The target is a formylmethanofuran dehydrogenase subunit E domain-containing protein from Methanosarcinaceae.

Target sequence: MVTEISLNTICGHTTKVIATKEGKNTRIHIDTTCEKLKKWGTDFDMEMKDLMGGSETVLAQKTDKAPLTPTCFVPTTVMNACWLENGMISKNLAREMGKMEIIFDKLE

Starting antibody Fv, with heavy (HC) and light (LC) chains each numbered sequentially: VH: QVQLVQSGAEVKKPGASVKVSCKAFGYTFTNYQIHWVRQAPGQGLEWVGWIDPKSGKTNYAQKFQGRVTMTRDTSISTAYMELSRLRSDDTAVYYCARFVRVIDWFDIWGQGTMVTVSS VL: DIQMTQSPSSVSASVGDRVTIACRASESIDSPVNWYQQRPGKAPQLLIYAAMILQSGVPSRFSGSGSGTDFTLTINSLQPEDFATYYCQQYSNGVSTFGGGTKLEIK

Co-folded model of the target and the binder:
Amino acid sequence: MVTEISLNTICGHTTKVIATKEGKNTRIHIDTTCEKLKKWGTDFDMEMKDLMGGSETVLAQKTDKAPLTPTCFVPTTVMNACWLENGMISKNLAREMGKMEIIFDKLE
Amino acid sequence: QVQLVQSGAEVKKPGASVKVSCKAFGYTFTNYQIHWVRQAPGQGLEWVGWIDPKSGKTNYAQKFQGRVTMTRDTSISTAYMELSRLRSDDTAVYYCARFVRVIDWFDIWGQGTMVTVSS
Amino acid sequence: DIQMTQSPSSVSASVGDRVTIACRASESIDSPVNWYQQRPGKAPQLLIYAAMILQSGVPSRFSGSGSGTDFTLTINSLQPEDFATYYCQQYSNGVSTFGGGTKLEIK
Repeated sequence: MVTEISLNTICGHTTKVIATKEGKNTRIHIDTTCEKLKKWGTDFDMEMKDLMGGSETVLAQKTDKAPLTPTCFVPTTVMNACWLENGMISKNLAREMGKMEIIFDKLE
Repeated sequence: QVQLVQSGAEVKKPGASVKVSCKAFGYTFTNYQIHWVRQAPGQGLEWVGWIDPKSGKTNYAQKFQGRVTMTRDTSISTAYMELSRLRSDDTAVYYCARFVRVIDWFDIWGQGTMVTVSS
Repeated sequence: DIQMTQSPSSVSASVGDRVTIACRASESIDSPVNWYQQRPGKAPQLLIYAAMILQSGVPSRFSGSGSGTDFTLTINSLQPEDFATYYCQQYSNGVSTFGGGTKLEIK
């Protein structure tokens, strides 16, 4: 019925993405301390066409109007939440693994 | 080229066992589960089970518990399925298939191995 | 174990027709539903994954939809090469389940 994903990134902000399927659309709510994300928009719908990716998605359009730091994971997190909420990624695998992460193996 | 190549056709008598091999080419064998699926003549697809080549862990369909054993040899990138106490209704084409997470689909299938069980 | 009930079991249709194949899960699924095409004498091939995404090289006349318990595969403007058997598939709790198959015969 609902998918919630918390971001644990080095930017220092707290962000939670909440996706809820509503008919053919997926409602996105973002709970965040990041002011850039508040300008980007924290409440919007994802249509099925937006789940295919590309430059015409609502995510791309929002970023064009209110840029995020290029390394920000929130657009990707929204996509993952939508895919999980729509049953396009295995929820069983997501529960088993518990997280996705970037590991800094070597910085010289 | 990514592919799965299976051993040749087998003819067996009821009560015997069969061991089918599935050799992986063109990818890291231990990164993907190998699933086995069979198809009796004129029938649909029936899932048999899987093996995780990294750990050797297996899971079998309830119908085959106690009769099927899946193994692998990581040094030659090969998975095996052994089915024991064969009966005529085990006559089928047996496929191996590579299982891909996170969407949980079979992207590469072997060519199939016909196993015929007859007196 | 989740059961996947596929209907119809067979269908005969003309070139240019629209064909819809249904797959129903015995309970709501937490995993993607995928569709395979199997030509006679060949191994199955992935056609649609995640209920709606076409595999590379699959013509746009194929489409998929559905969620929860009810999933469909649609072929718009049926072509002679679409003669095959179609299977839905899901994976939950360590177990994969196929639908019973739909044999598509073209007149």

All structures here are computed, and the effects on binding are predictions that no experiment has tested.

Round 1 makes the swap LC Pro32Trp in CDR-L1, where the proline rests against the target loop residues Met88, Ile89 and Ser90. The variant's predicted affinity for the target decreases. It has no reliable bound pose, so the tryptophan's contacts are unknown. A compact, rigid proline may fit this loop in a way a bulky indole cannot. The starting design remains the current lead.

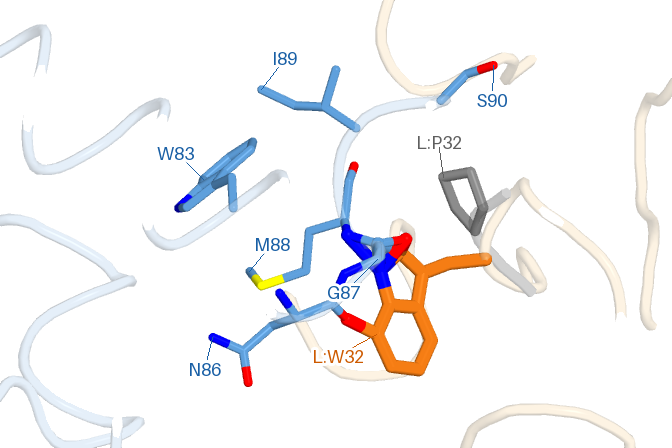
LC Pro32Trp, with the old side chain in gray, the new one in orange, and target residues including Met88, Ile89 and Ser90 in blue. Throughout, dashed lines are the polar contacts of just the one model drawn; some don't hold up in repeat predictions, and the text doesn't count them.

Round 2 pairs HC Arg101Val with HC Val102Ile in CDR-H3. Arg101 lies against Leu93 on a target helix, while Val102 touches target Ile89 and Leu93 and shares a backbone hydrogen bond with target Ser90. The pair is predicted to hurt binding and is dropped. The variant cannot be placed on the target with confidence, and the cost cannot be assigned to either swap alone.

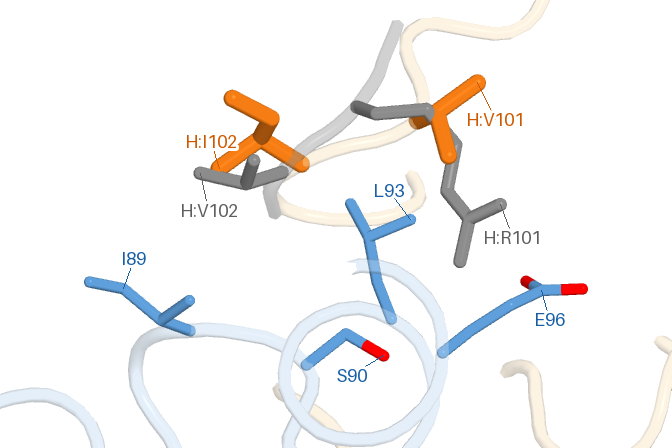
HC Arg101Val and Val102Ile beside target Ile89, Ser90, Leu93 and Glu96.

Round 3 tries LC Pro32Glu, again replacing the proline that meets target Met88, Ile89 and Ser90. This variant is expected to bind worse, so the proline stays. No dependable pose emerges. With both an aromatic and an acidic replacement faring poorly, the likely common cause is loss of the proline ring, which offers a nonpolar surface and restrains the CDR-L1 backbone.

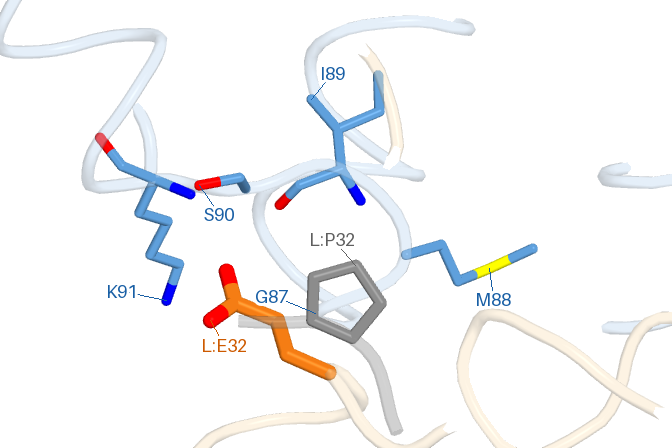
LC Pro32Glu, laid onto the earlier design's pose, with target residues Gly87 through Lys91.

Round 4 makes the swap HC Val102Leu. The valine contacts target Ile89 and Leu93, and its backbone bonds to that of target Ser90. The computed consequence for complex formation is a gain, and the variant becomes the current lead. Leucine keeps those interactions and also reaches target Met100. Elsewhere, LC Ala50 picks up target Trp83 and LC Met52 picks up target Leu51. The longer nonpolar side chain probably fills this hydrophobic patch more completely.

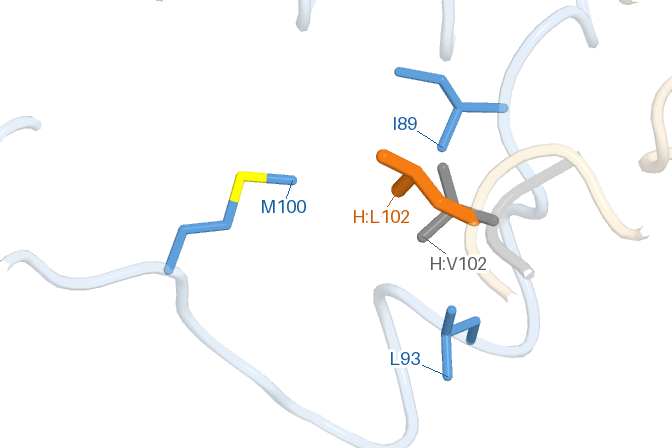
HC Val102Leu with target Ile89, Leu93 and Met100.

Round 5 tests LC Ser31His in CDR-L1, where the serine only grazes target Gly87. Predicted affinity is maintained, and the current lead is unchanged. Histidine brushes target Gly87 and Ile89, while neighboring LC Asp30 loses its backbone hydrogen bond with target Lys91 and its salt bridge with target Arg95. Those polar links may contribute little, as is common for interactions exposed to water.

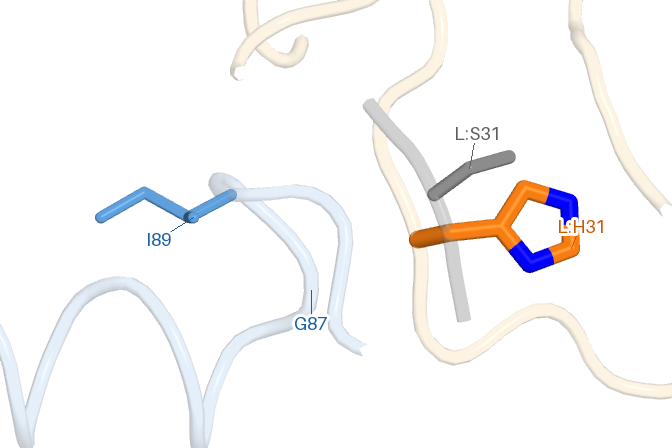
LC Ser31His near target Gly87 and Ile89.

Round 6 turns to CDR-L2 with LC Met52Leu. The methionine sits among target Met48, Leu51, Met52 and Met88, a mostly helical, nonpolar surface. In the prediction the swap neither helps nor hurts binding, and it is not kept. Leucine retains target Met48 and Met88 but gives up target Leu51 and Met52. A shorter hydrophobic side chain appears to cover enough of this surface.

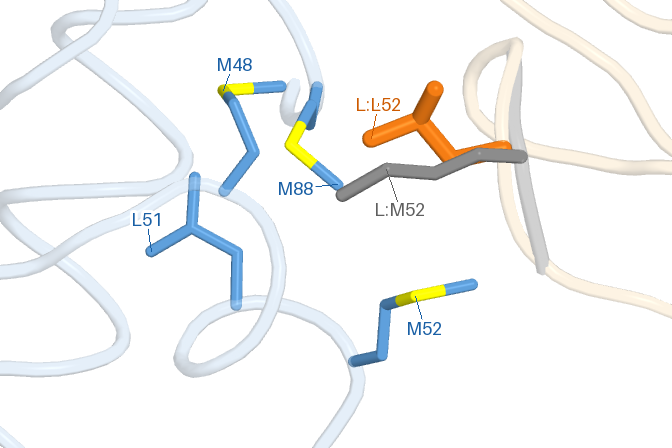
LC Met52Leu with target Met48, Leu51, Met52 and Met88.

Round 7 makes the swap LC Ala51Ile, at a CDR-L2 position with no consistent target contact. The variant is expected to bind better and takes over as the current lead. Isoleucine makes only glancing contact with target Asn86, Gly87 and Met88. Such light contacts do not fully explain the gain, though the branched side chain may shield the edge of the interface or steady its own loop.

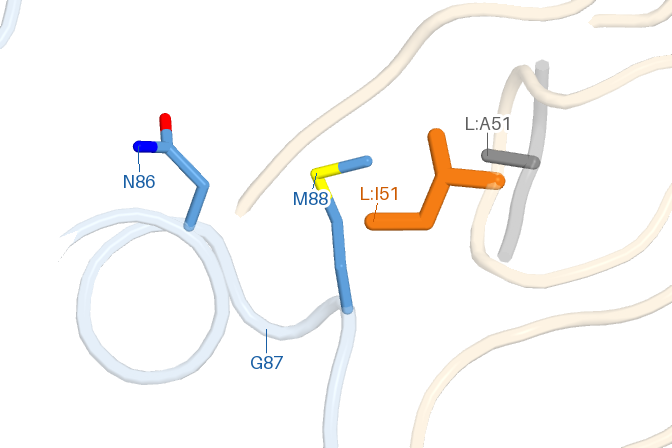
LC Ala51Ile beside target Asn86, Gly87 and Met88.

Round 8 tries HC Leu102Asp. In the current lead, this leucine lies against target Ile89 and Leu93 and holds the backbone bond to target Ser90. The modeled result is a loss of binding, so leucine stays. Aspartate preserves the backbone bond but none of the side-chain packing, and HC Ile103 loses its contact with target Trp83. A short, charged group is probably costly to strip of water beside these nonpolar residues.

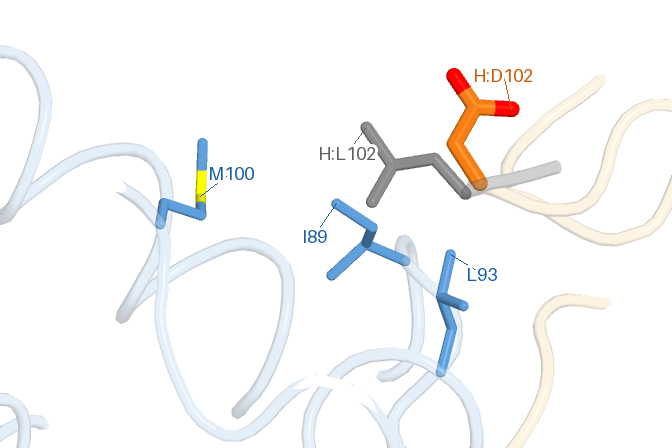
HC Leu102Asp with target Ile89, Leu93 and Met100.

Round 9 combines LC Ala50Leu and LC Ile51Asp in CDR-L2. Ala50 nestles against target Trp83 and Met88, and Ile51 skims target Asn86, Gly87 and Met88. Predicted affinity decreases sharply, and neither swap is carried forward. There is no trustworthy pose from which to read new contacts. Leucine may crowd a tight space, and aspartate may put charge where nonpolar bulk is preferred, but this round cannot separate the effects.

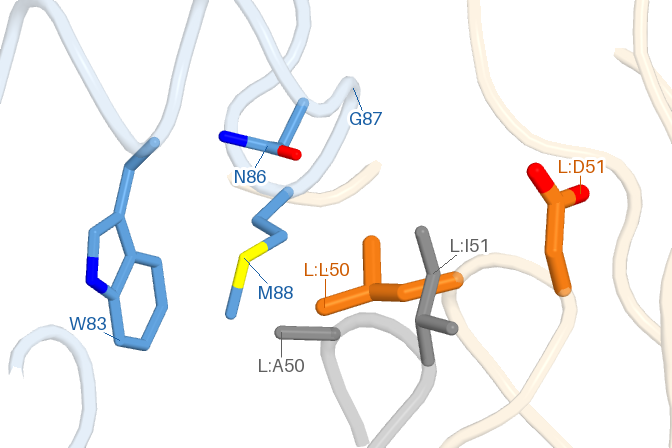
LC Ala50Leu and Ile51Asp near target Trp83, Asn86, Gly87 and Met88.

Round 10 tests LC Ile53Met in CDR-L2, where the isoleucine touches target Met52, Trp83 and Met88. The swap is predicted to help binding and joins the current lead. Methionine has the same partners, so the contacts alone do not account for the difference. Its flexible, unbranched chain may settle more comfortably among them, and sulfur often interacts favorably with aromatic rings such as tryptophan's.

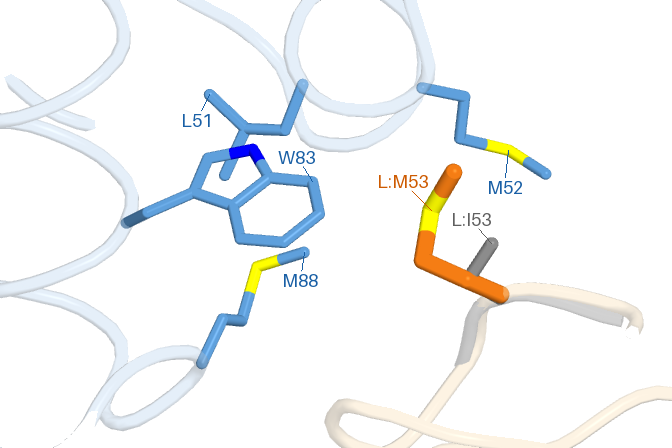
LC Ile53Met with target Leu51, Met52, Trp83 and Met88.

Round 11 makes the swap LC Ser31Asp. The serine at this stage lightly touches target Gly87 and Ser90. The variant is expected to bind about as well as the current lead, which stays as it is. Aspartate forms hydrogen bonds to target Ser90 and Asn92. These may only repay the cost of pulling the carboxylate away from water, leaving no net benefit.

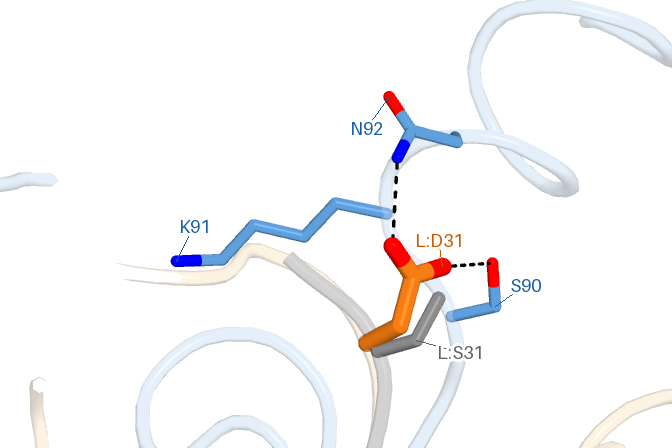
LC Ser31Asp beside target Ser90, Lys91 and Asn92.

Round 12 tries HC Leu102Trp, replacing a leucine that contacts target Ile89, Leu93 and Met100 and bonds to the backbone of target Ser90. The computed effect on complex formation is negligible, and leucine is retained. Tryptophan keeps all those interactions and adds target Ala94. The patch seems to have room for a large hydrophobic ring without rewarding the extra bulk.

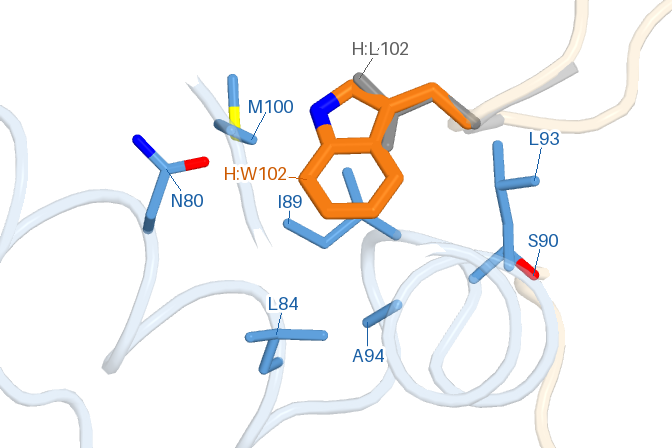
HC Leu102Trp among target residues including Ile89, Ser90, Leu93, Ala94 and Met100.

Round 13 tests HC Ile103Arg in CDR-H3, where the isoleucine leans on target Trp83. The variant's predicted affinity decreases, and it is set aside. Arginine finds no lasting partner on the target. HC Leu102 loses its backbone bond to target Ser90 and its contact with target Met100, and HC Asp104 loses its hydrogen bond to the same serine. HC Arg101 gains a salt bridge to target Glu96, apparently too little to compensate. The isoleucine probably helps hold the whole loop in position.

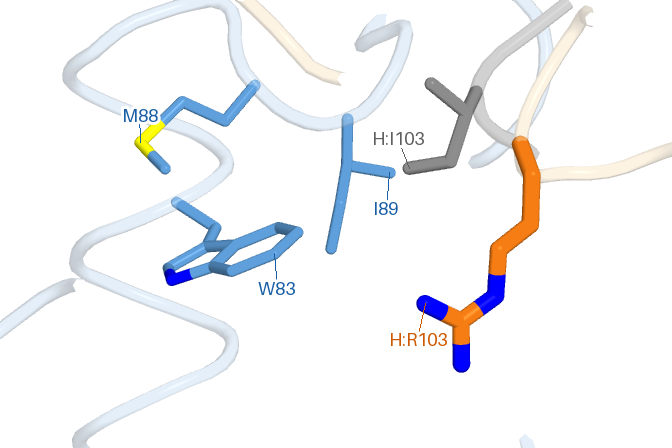
HC Ile103Arg near target Trp83, Met88 and Ile89.

Round 14 pairs HC Trp105Ser in CDR-H3 with LC Ser31Asp. The tryptophan has no persistent target contact, and the LC serine just reaches target Gly87 and Ser90. Together the swaps are predicted to help binding, and both enter the current lead.

HC Ser105 also makes no steady contact, while LC Asp31 hydrogen bonds to the backbone of target Lys91. HC Arg101 gains a salt bridge with target Glu96, LC Pro32 adds target Gly87, and LC Asp30 trades its backbone-to-backbone bond with target Lys91 for another backbone hydrogen bond to that residue. HC Leu102 loses touch with target Ile89 and Met100. Since LC Ser31Asp alone makes no difference on the same background, HC Trp105Ser seems to matter, by itself or in concert with the aspartate. Its effect is presumably indirect, perhaps letting the loops settle differently.

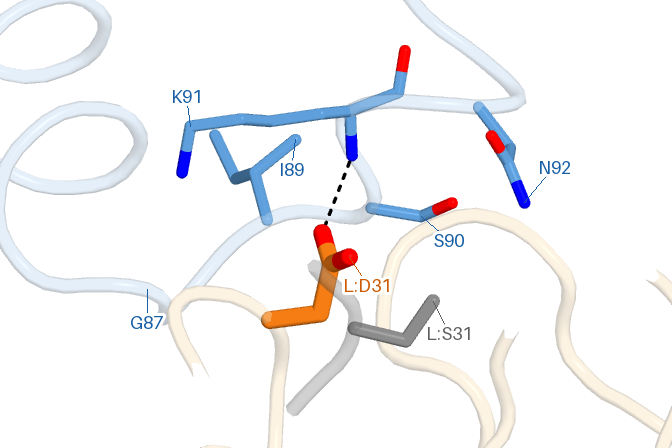
LC Ser31Asp with target Gly87, Ile89, Ser90, Lys91 and Asn92.

Round 15 combines LC Asp31Lys and LC Ala50Tyr. The aspartate bonds to the backbone of target Lys91, and the alanine sits against target Met88. This variant is expected to bind far worse, so the current lead stands. Its placement on the target is too uncertain to give contacts. Lysine reverses a charge near target Lys91, and tyrosine demands much more room than alanine, so either or both could be responsible.

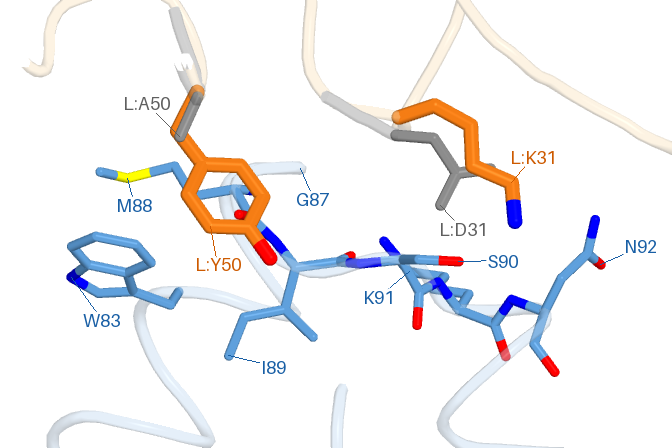
LC Ala50Tyr and Asp31Lys, laid onto the earlier design's pose, with target residues including Trp83, Met88 and Lys91.

Round 16 makes the single swap LC Ala50Leu, replacing the methyl group that meets target Met88. The modeled consequence is a large loss of binding, and alanine stays. Again no convincing pose is found. This swap is sufficient for a steep drop, and every variant that enlarges LC position 50 fares similarly. The likeliest reading is that CDR-L2 approaches the target too closely here to admit a big side chain.

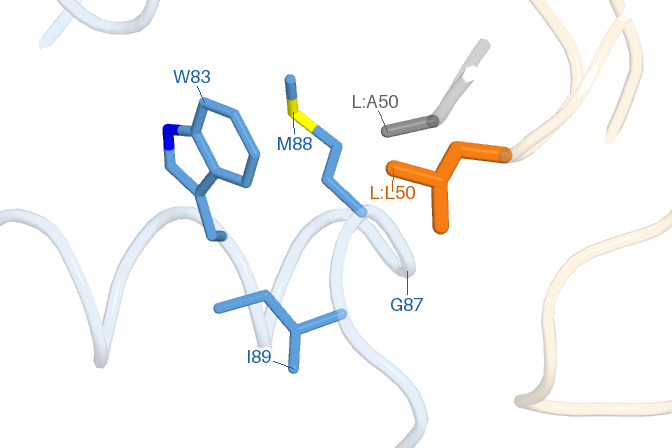
LC Ala50Leu beside target Trp83, Gly87, Met88 and Ile89.

Round 17 pairs HC Arg101Leu with HC Leu102Met. Both old residues touch target Leu93. The arginine also forms the salt bridge with target Glu96, and the leucine makes the backbone bond with target Ser90. Predicted affinity decreases, and the pair is not kept. HC Leu101 still meets target Leu93 but cannot form the salt bridge. HC Met102 keeps the backbone bond and shifts from target Leu93 to Ile89. The missing charge pair is a plausible cause, though the altered packing may also contribute.

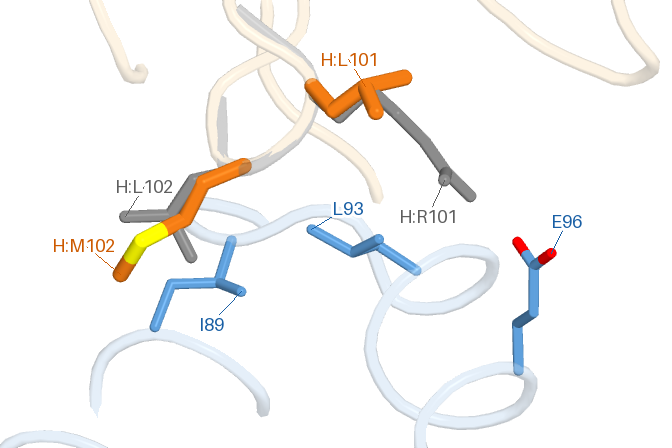
HC Arg101Leu and Leu102Met with target Ile89, Leu93 and Glu96.

The best design overall is the lead from round 14, carrying HC Val102Leu and Trp105Ser with LC Ser31Asp, Ala51Ile and Ile53Met. It is predicted to bind far better than the starting design, and its interface is modeled with confidence.

Final sequence: VH: QVQLVQSGAEVKKPGASVKVSCKAFGYTFTNYQIHWVRQAPGQGLEWVGWIDPKSGKTNYAQKFQGRVTMTRDTSISTAYMELSRLRSDDTAVYYCARFVRLIDSFDIWGQGTMVTVSS VL: DIQMTQSPSSVSASVGDRVTIACRASESIDDPVNWYQQRPGKAPQLLIYAIMMLQSGVPSRFSGSGSGTDFTLTINSLQPEDFATYYCQQYSNGVSTFGGGTKLEIK

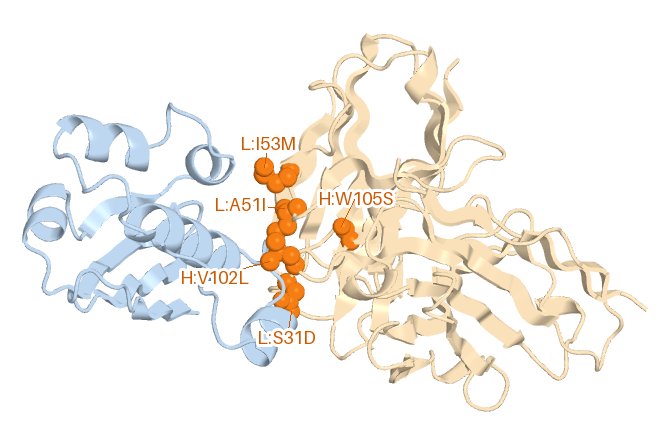
The whole final complex, with the target in pale blue, the binder in pale orange, and side chains that differ from the start as orange spheres.

The predictions favor a binder that covers the target's Gly87 to Ser90 loop and the nearby helices with well-sized nonpolar side chains. On the LC, that means proline at 32 against the loop and a small alanine at 50 beside target Met88. Isoleucine is preferred to alanine at 51, methionine or leucine serves at 52, and methionine is preferred to isoleucine at 53, against target Met52, Trp83 and Met88.

On the HC, they favor leucine or tryptophan at 102 near target Leu93, with the backbone bonded to target Ser90, and a nonpolar isoleucine at 103. HC Arg101, which can pair with target Glu96, looks worth keeping, though it is only ever replaced alongside another swap. Serine at HC 105 is favored in combination with aspartate at LC 31.

The changes to avoid, on these predictions, are bulk at LC 50 above all, replacement of LC Pro32, and charge at HC 102 or 103. Added contacts or hydrogen bonds do not by themselves ensure stronger predicted binding, and the fit of each side chain appears to matter more.